Shaping a minibinder against a DUF488 family protein

A glutamine stands out near the end of a valine-rich strand in the target, a DUF488 family protein from Ktedonobacterales. A 92-residue minibinder is modelled against this strand and the surface beside it. All structures and effects on binding described here are inferred by computation, not observed in experiments.

Target sequence: MFLEASVYQVKQVPIEERKARYGLLVLVMRGWPRGIPRSLIHMWIKDAGPSLETLTALRQGLLSFEEFEGRYETELREQQSCVVKSYVKLSASSDERVVVEQLHDGSPLSYLWQLERLHSKVTLLCWEQQPPCHRYLLLRWLSAPLKLETN

Starting binder: MSSKYILKFKGKEGEINFSLKDSNVSKEEVKKELEKEGVDAEKAFKLLSKHNLIITVESKNEKKFKENPLKIIFKRIVAGVEFLKKFGLDNQ

Folding the sequences together gives this model.
Amino acid sequence: MFLEASVYQVKQVPIEERKARYGLLVLVMRGWPRGIPRSLIHMWIKDAGPSLETLTALRQGLLSFEEFEGRYETELREQQSCVVKSYVKLSASSDERVVVEQLHDGSPLSYLWQLERLHSKVTLLCWEQQPPCHRYLLLRWLSAPLKLETN
Amino acid sequence: MSSKYILKFKGKEGEINFSLKDSNVSKEEVKKELEKEGVDAEKAFKLLSKHNLIITVESKNEKKFKENPLKIIFKRIVAGVEFLKKFGLDNQ
């Protein structure tokens, strides 16, 4: 099952309750949200968010929302690969960070559908606490009755 | 200043390529350390090579890395295997 939340909503939830409520926490933004510790996020998939070019064009008023939605959907479905990032801390007292990057041979949608098959809950995260946000579009496309089975 | 050590797991049929900046650690030394700690090195390498993983360690203590690169590589291999297992990606 796919869910959505703001990273700031998750941050307010006690750590021991997060797994049951949210399952796997997946950040779907191009940038890292301010004030969010790396330990909050299980996976970061930049390629699951709109491209910076598309976001910039929307912000500058060069796209209607309908044009933005169309571009974003095309970007998601036509990517041939994506990078999935995770941060691992070696120990509680270590100043070291282990960064694991997986190159997925497929679209961000295909990776997210794989995660849904492996986990009962997969929560899509952005910073926006209220609509509008691209995570609601992504949630709709991931939850569509007729999923694409390519990749 | 941050120091980065890159360990790449990309190969054909269980082959693994190590890349360590300013390090003399060999694959055979890594195998011995893994097996000494009770880890099946060939199984770990085979699992990691099935996935296109790049594992980077970042630390502000550059001196620590220079003193014990073998321990750093060992921990990265364990972290990569744990990542795959934690998220169900290990294909049992």

Initially, the binder's third strand and flanking loops form backbone hydrogen bonds with the target's Arg97, Val99, Glu101 and Leu103, while Phe83 and Phe87 reach the target from the binder's fourth helix. Each round mutates the working design, the best binder so far, and is judged against it.

The first round makes V57E in the third strand, where the valine rests against the target's Glu96. The modelled interface improves, and the mutation is carried forward. The glutamate only grazes target residues 97 to 99, but the binder's Leu53, Ile55 and Phe83 gain contacts with the target's Val100, Val98 and Val88, respectively. The benefit may therefore come from better seating of other side chains.

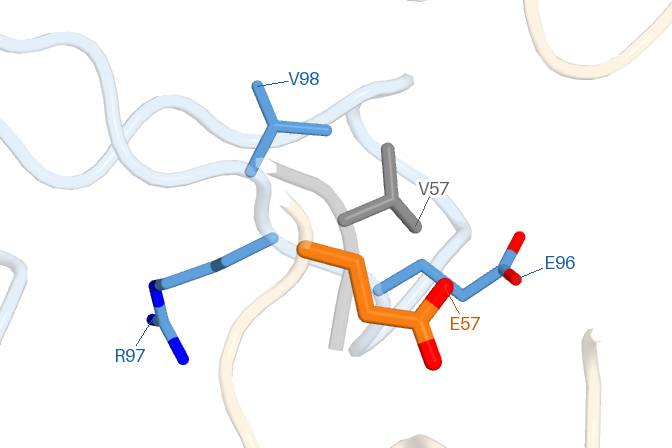
V57E near the target's Glu96, Arg97 and Val98, with the old side chain gray, the new one orange and target residues blue. The close-ups each come from a single predicted structure, whose polar contacts are dashed; the discussion ignores those that don't recur across predictions.

A79E replaces a fourth-helix alanine that lightly touches the target's Val88, Leu90 and Val98. The variant ranks lower. The glutamate merely brushes the target's Lys89 and Val98, and the binder's Glu58 loses a salt bridge to the target's Arg38. A charge probably suits these hydrophobic surroundings poorly.

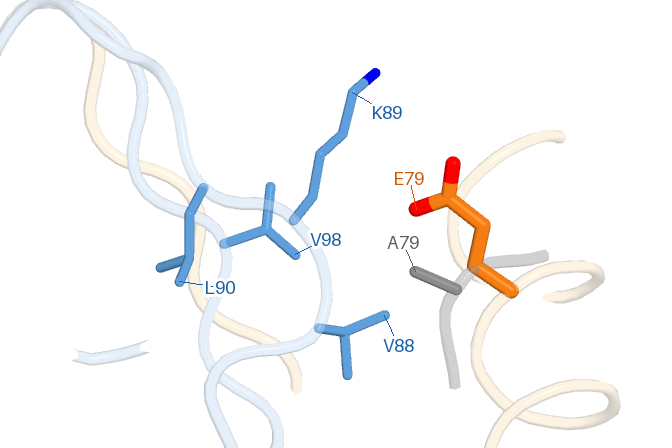
A79E with the target's Val88, Lys89, Leu90 and Val98.

L53E and N61A come together. The strand leucine lies against the target's Val100 and Gln102, and the loop asparagine skims its Glu96 and Arg97. Predicted binding is greatly reduced, and the binder cannot be placed reliably. Burying a charge against valine is a plausible cause, although the two mutations are not separated.

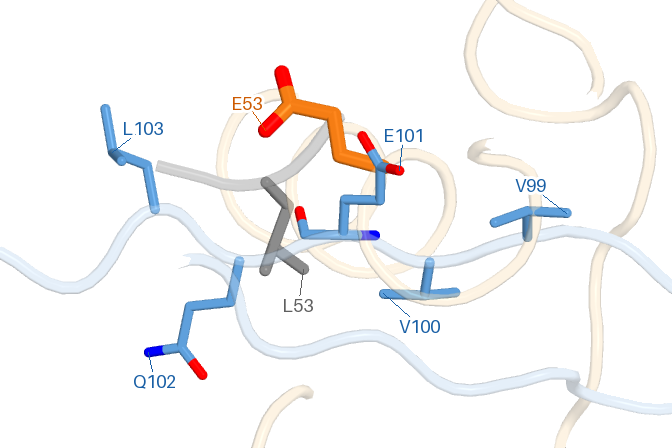
L53E, overlaid on the earlier pose, with target residues Val99 to Leu103.

H51L changes a second-helix histidine that both leans on and hydrogen-bonds to the target's Gln102. The modelled interface deteriorates sharply. Leucine makes only faint contact with the target's Gln102 and Leu103. Its side chain cannot hydrogen-bond, and it probably fits the glutamine less closely than the flat ring does.

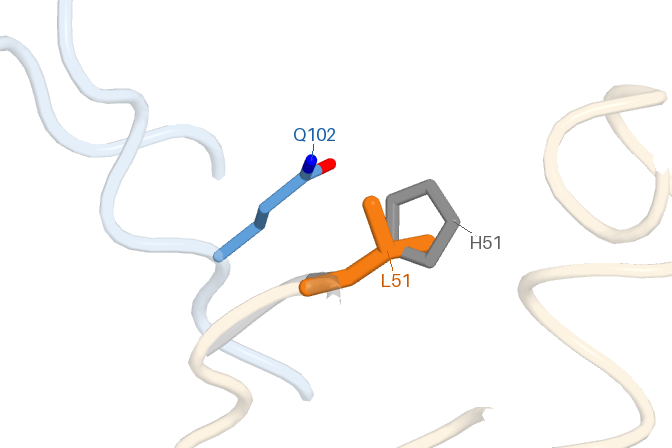
H51L beside the target's Gln102.

F87L alters a ring that nestles among the target's Leu24, His42, Met43 and His119, while its backbone hydrogen-bonds to His119. Predicted binding is essentially unchanged, so phenylalanine stays. Leucine keeps the backbone bond and the contacts with Leu24 and Met43, and the binder's Leu89 settles against the target's Leu118. An aromatic ring seems dispensable here.

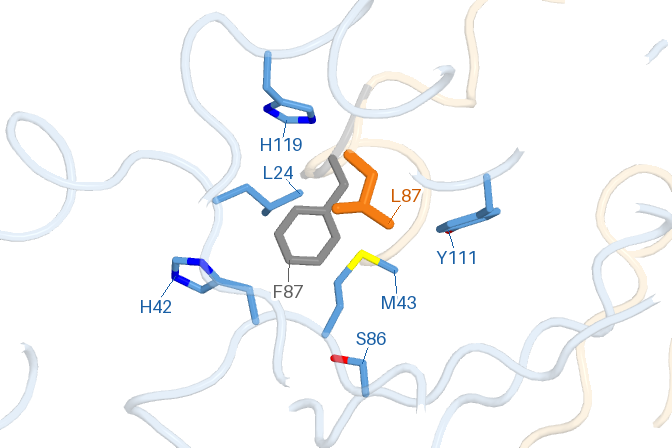
F87L among the target's Leu24, His42, Met43 and His119.

N52V replaces a loop asparagine whose backbone and side chain both hydrogen-bond to the backbone of the target's Leu103. The variant ranks about level. Valine preserves the backbone pairing and rests on Leu103, perhaps offsetting the lost side-chain bond. The bond from binder His51 to target Gln102 also disappears, so that bond alone may not explain the histidine's value.

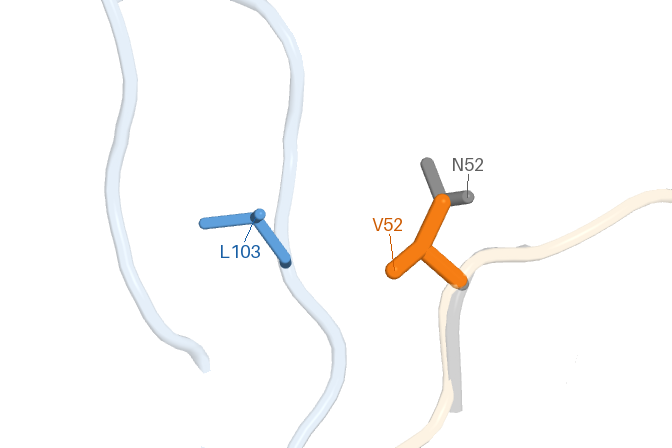
N52V beside the target's Leu103.

N61Q lengthens the loop residue that skims the target's Glu96 and Arg97. Predicted binding stays much the same. Glutamine just reaches Glu96, consistent with a peripheral position that contributes little.

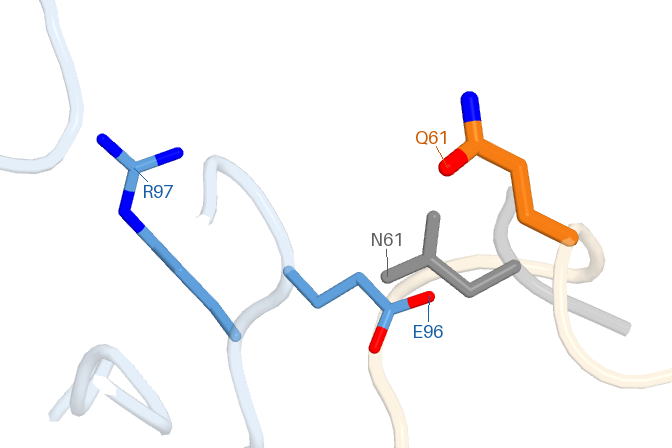
N61Q near the target's Glu96 and Arg97.

F87I puts a branched side chain in place of the ring lying among the target's Leu24, His42, Met43 and His119. The ranking hardly moves. Isoleucine retains the Met43 contact and the backbone bond to His119, which may be enough, even though the binder's Phe83 slips away from the target's Met43 and Val88.

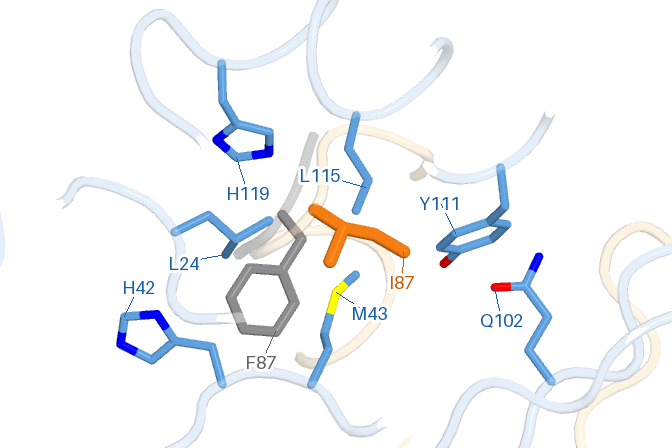
F87I with the target's Leu24, His42, Met43 and His119.

A79Y and G88M enlarge the helix alanine near the target's Val88, Leu90 and Val98, and a loop glycine that grazes its Leu118. The pair ranks far worse, leaving the binder's position uncertain. Either side chain could crowd the interface, or the loop may need glycine's flexibility.

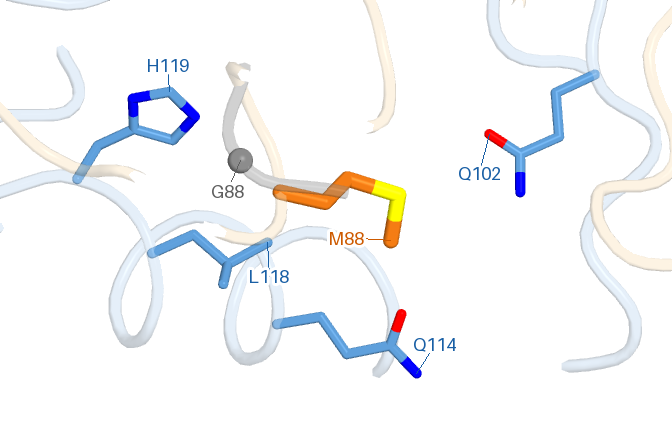
G88M with the target's Gln102, Gln114, Leu118 and His119.

F87M offers a flexible side chain in place of the ring contacting the target's Leu24, His42, Met43 and His119. The modelled interface is neither clearly better nor worse. Like leucine, methionine meets Leu24 and Met43 and keeps the backbone bond, suggesting that this patch accepts varied hydrophobic shapes.

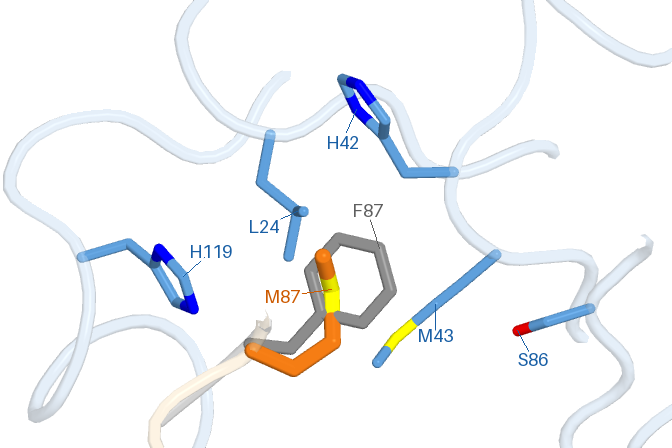
F87M among the target's Leu24, His42, Met43 and His119.

K75R exchanges a fourth-helix lysine that brushes the target's Leu90. Predicted binding is about unchanged. Arginine finds no lasting partner on the target, so the swap probably matters little because it conserves charge at the margin of the site.

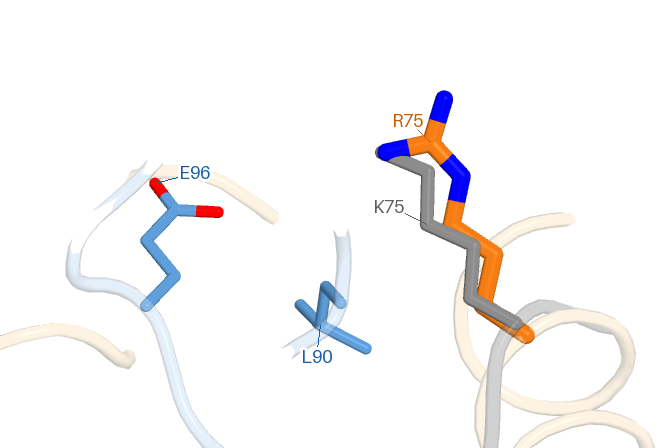
K75R near the target's Leu90 and Glu96.

L89Y changes a loop leucine in loose contact with the target's Met43, Gln102, Tyr111, Gln114 and Leu118. This design ranks lower. Yet the tyrosine hydrogen-bonds to the target's Tyr111 and lies against Tyr111, Gln114 and Leu118. These contacts do not explain the decline, and they show that touching more of the target need not help.

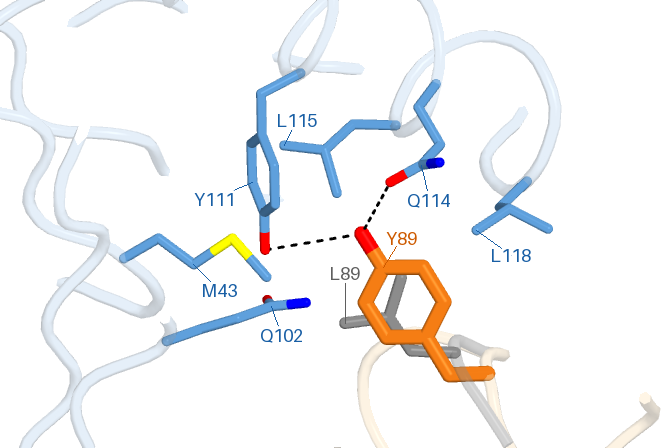
L89Y with the target's Tyr111, Gln114 and Leu118.

N52K introduces a positive charge where asparagine hydrogen-bonds to the backbone of the target's Leu103. The variant ranks about the same and is not adopted. Lysine keeps the backbone pairing, contacts Leu103 and forms a salt bridge with the target's Asp105. Such a bridge may gain little if it remains exposed to water.

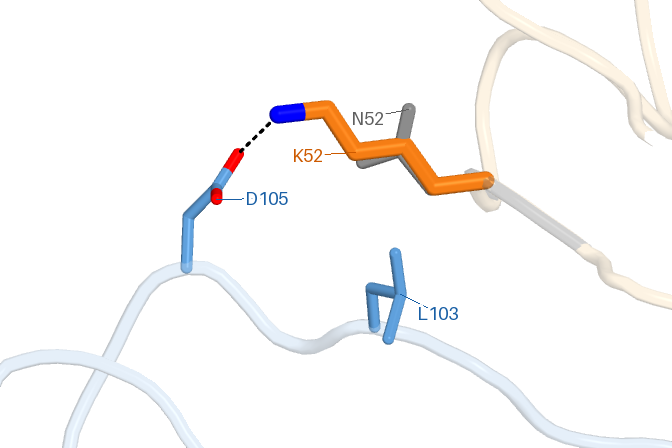
N52K with the target's Leu103 and Asp105.

I54L and K75Q alter a strand isoleucine whose backbone pairs with the target's Glu101, and the lysine near its Leu90. Predicted binding is strongly reduced, and no dependable arrangement of the complex emerges. Leucine favors strands less than isoleucine does and might unsettle the pairing, but loss of the lysine's charge could also contribute.

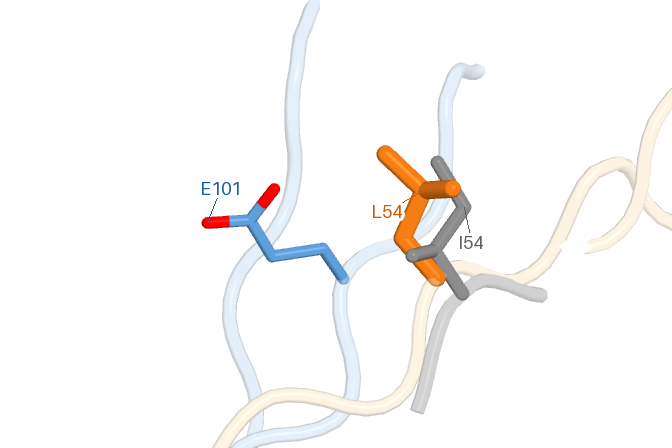
I54L beside the target's Glu101.

F83L and G88L replace the helix ring that covers the target's Met43, Ser86, Val88 and Val100, and the glycine near its Leu118. The modelled interface deteriorates greatly. Leucine at 83 misses Met43, while leucine at 88 makes only glancing contacts. The binder shifts, and its Thr56 loses the backbone bond to the target's Val99. Both variants lacking Gly88 fare badly, but each carries another mutation, so the cause remains open.

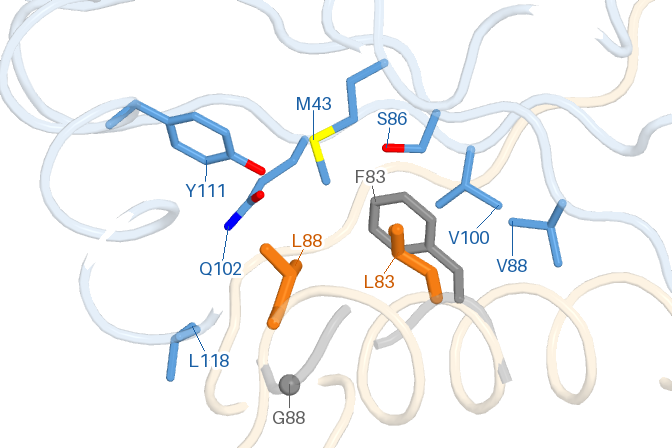
F83L and G88L with the target's Met43, Ser86, Val88, Val100 and Leu118.

K64L and F87W change a third-helix lysine that forms a salt bridge with the target's Glu96, and the ring among its Leu24, His42, Met43 and His119. Predicted binding is improved, and both mutations enter the working design. Leucine gives up the bridge and scarcely reaches Glu96, while tryptophan keeps all of phenylalanine's contacts. The larger ring may fill the patch more fully, but neither mutation is tested alone.

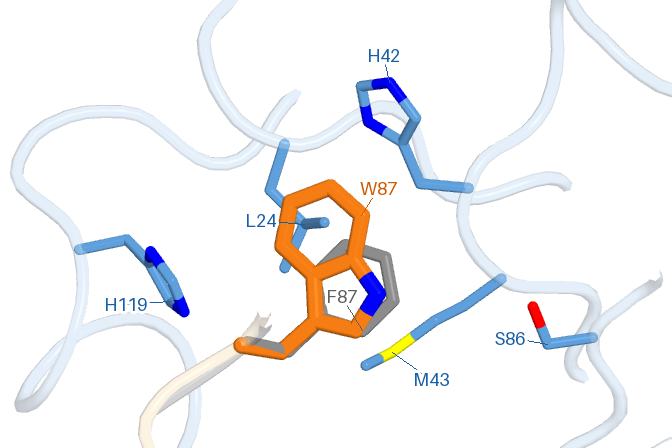
F87W among the target's Leu24, His42, Met43 and His119.

N52G removes the side chain of the asparagine that touches and hydrogen-bonds to the target's Leu103. The variant ranks much lower. Glycine loses the backbone pairing, and the bonds from the binder's His51 and Glu58 to the target's Gln102 and Arg97 vanish too. Since valine and lysine are tolerated here, the likely problem is a backbone too flexible to hold the pairing.

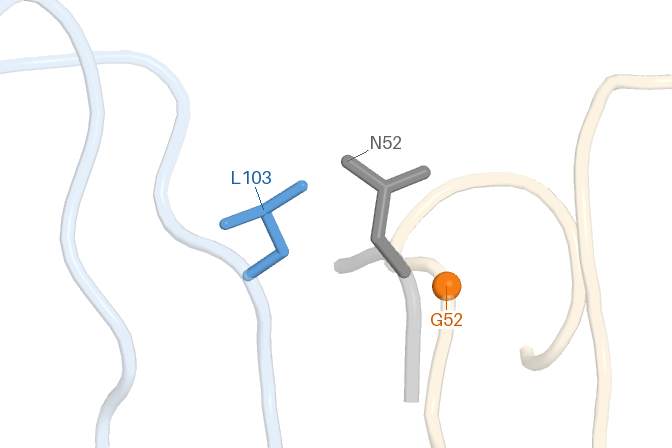
N52G beside the target's Leu103.

The best design overall carries V57E, K64L and F87W. It ranks far higher than the starting binder, and its interface is predicted with confidence.

Final binder: MSSKYILKFKGKEGEINFSLKDSNVSKEEVKKELEKEGVDAEKAFKLLSKHNLIITEESKNEKLFKENPLKIIFKRIVAGVEFLKKWGLDNQ

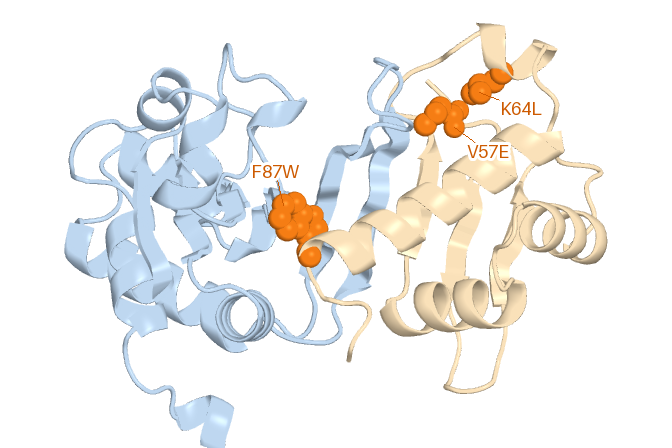
The final complex, with the target pale blue, the binder pale orange and side chains that differ from the start as orange spheres.

The predictions favor a binder whose residues 58, 56, 54 and 52 pair through their backbones with the target's Arg97, Val99, Glu101 and Leu103. Position 52 accepts asparagine, valine or lysine, and glutamate is preferred to valine at 57. The binder's hydrophobic Leu53, Ile55 and Phe83 cover the target's valines, its His51 suits the target's Gln102, and its Glu58 meets the target's Arg38. Against the target's Leu24, Met43 and neighboring histidines, binder position 87 accepts several hydrophobic side chains, with tryptophan favored in combination with Leu64.

The predictions disfavor leucine at binder position 51, glycine at 52, glutamate at 79 and tyrosine at 89. On the less certain evidence of paired mutations, they also favor leaving the binder's Leu53, Ile54, Phe83 and Gly88 in place. Overall, they favor preserving the strand pairing and the hydrophobic fit beside it over adding polar contacts around the rim.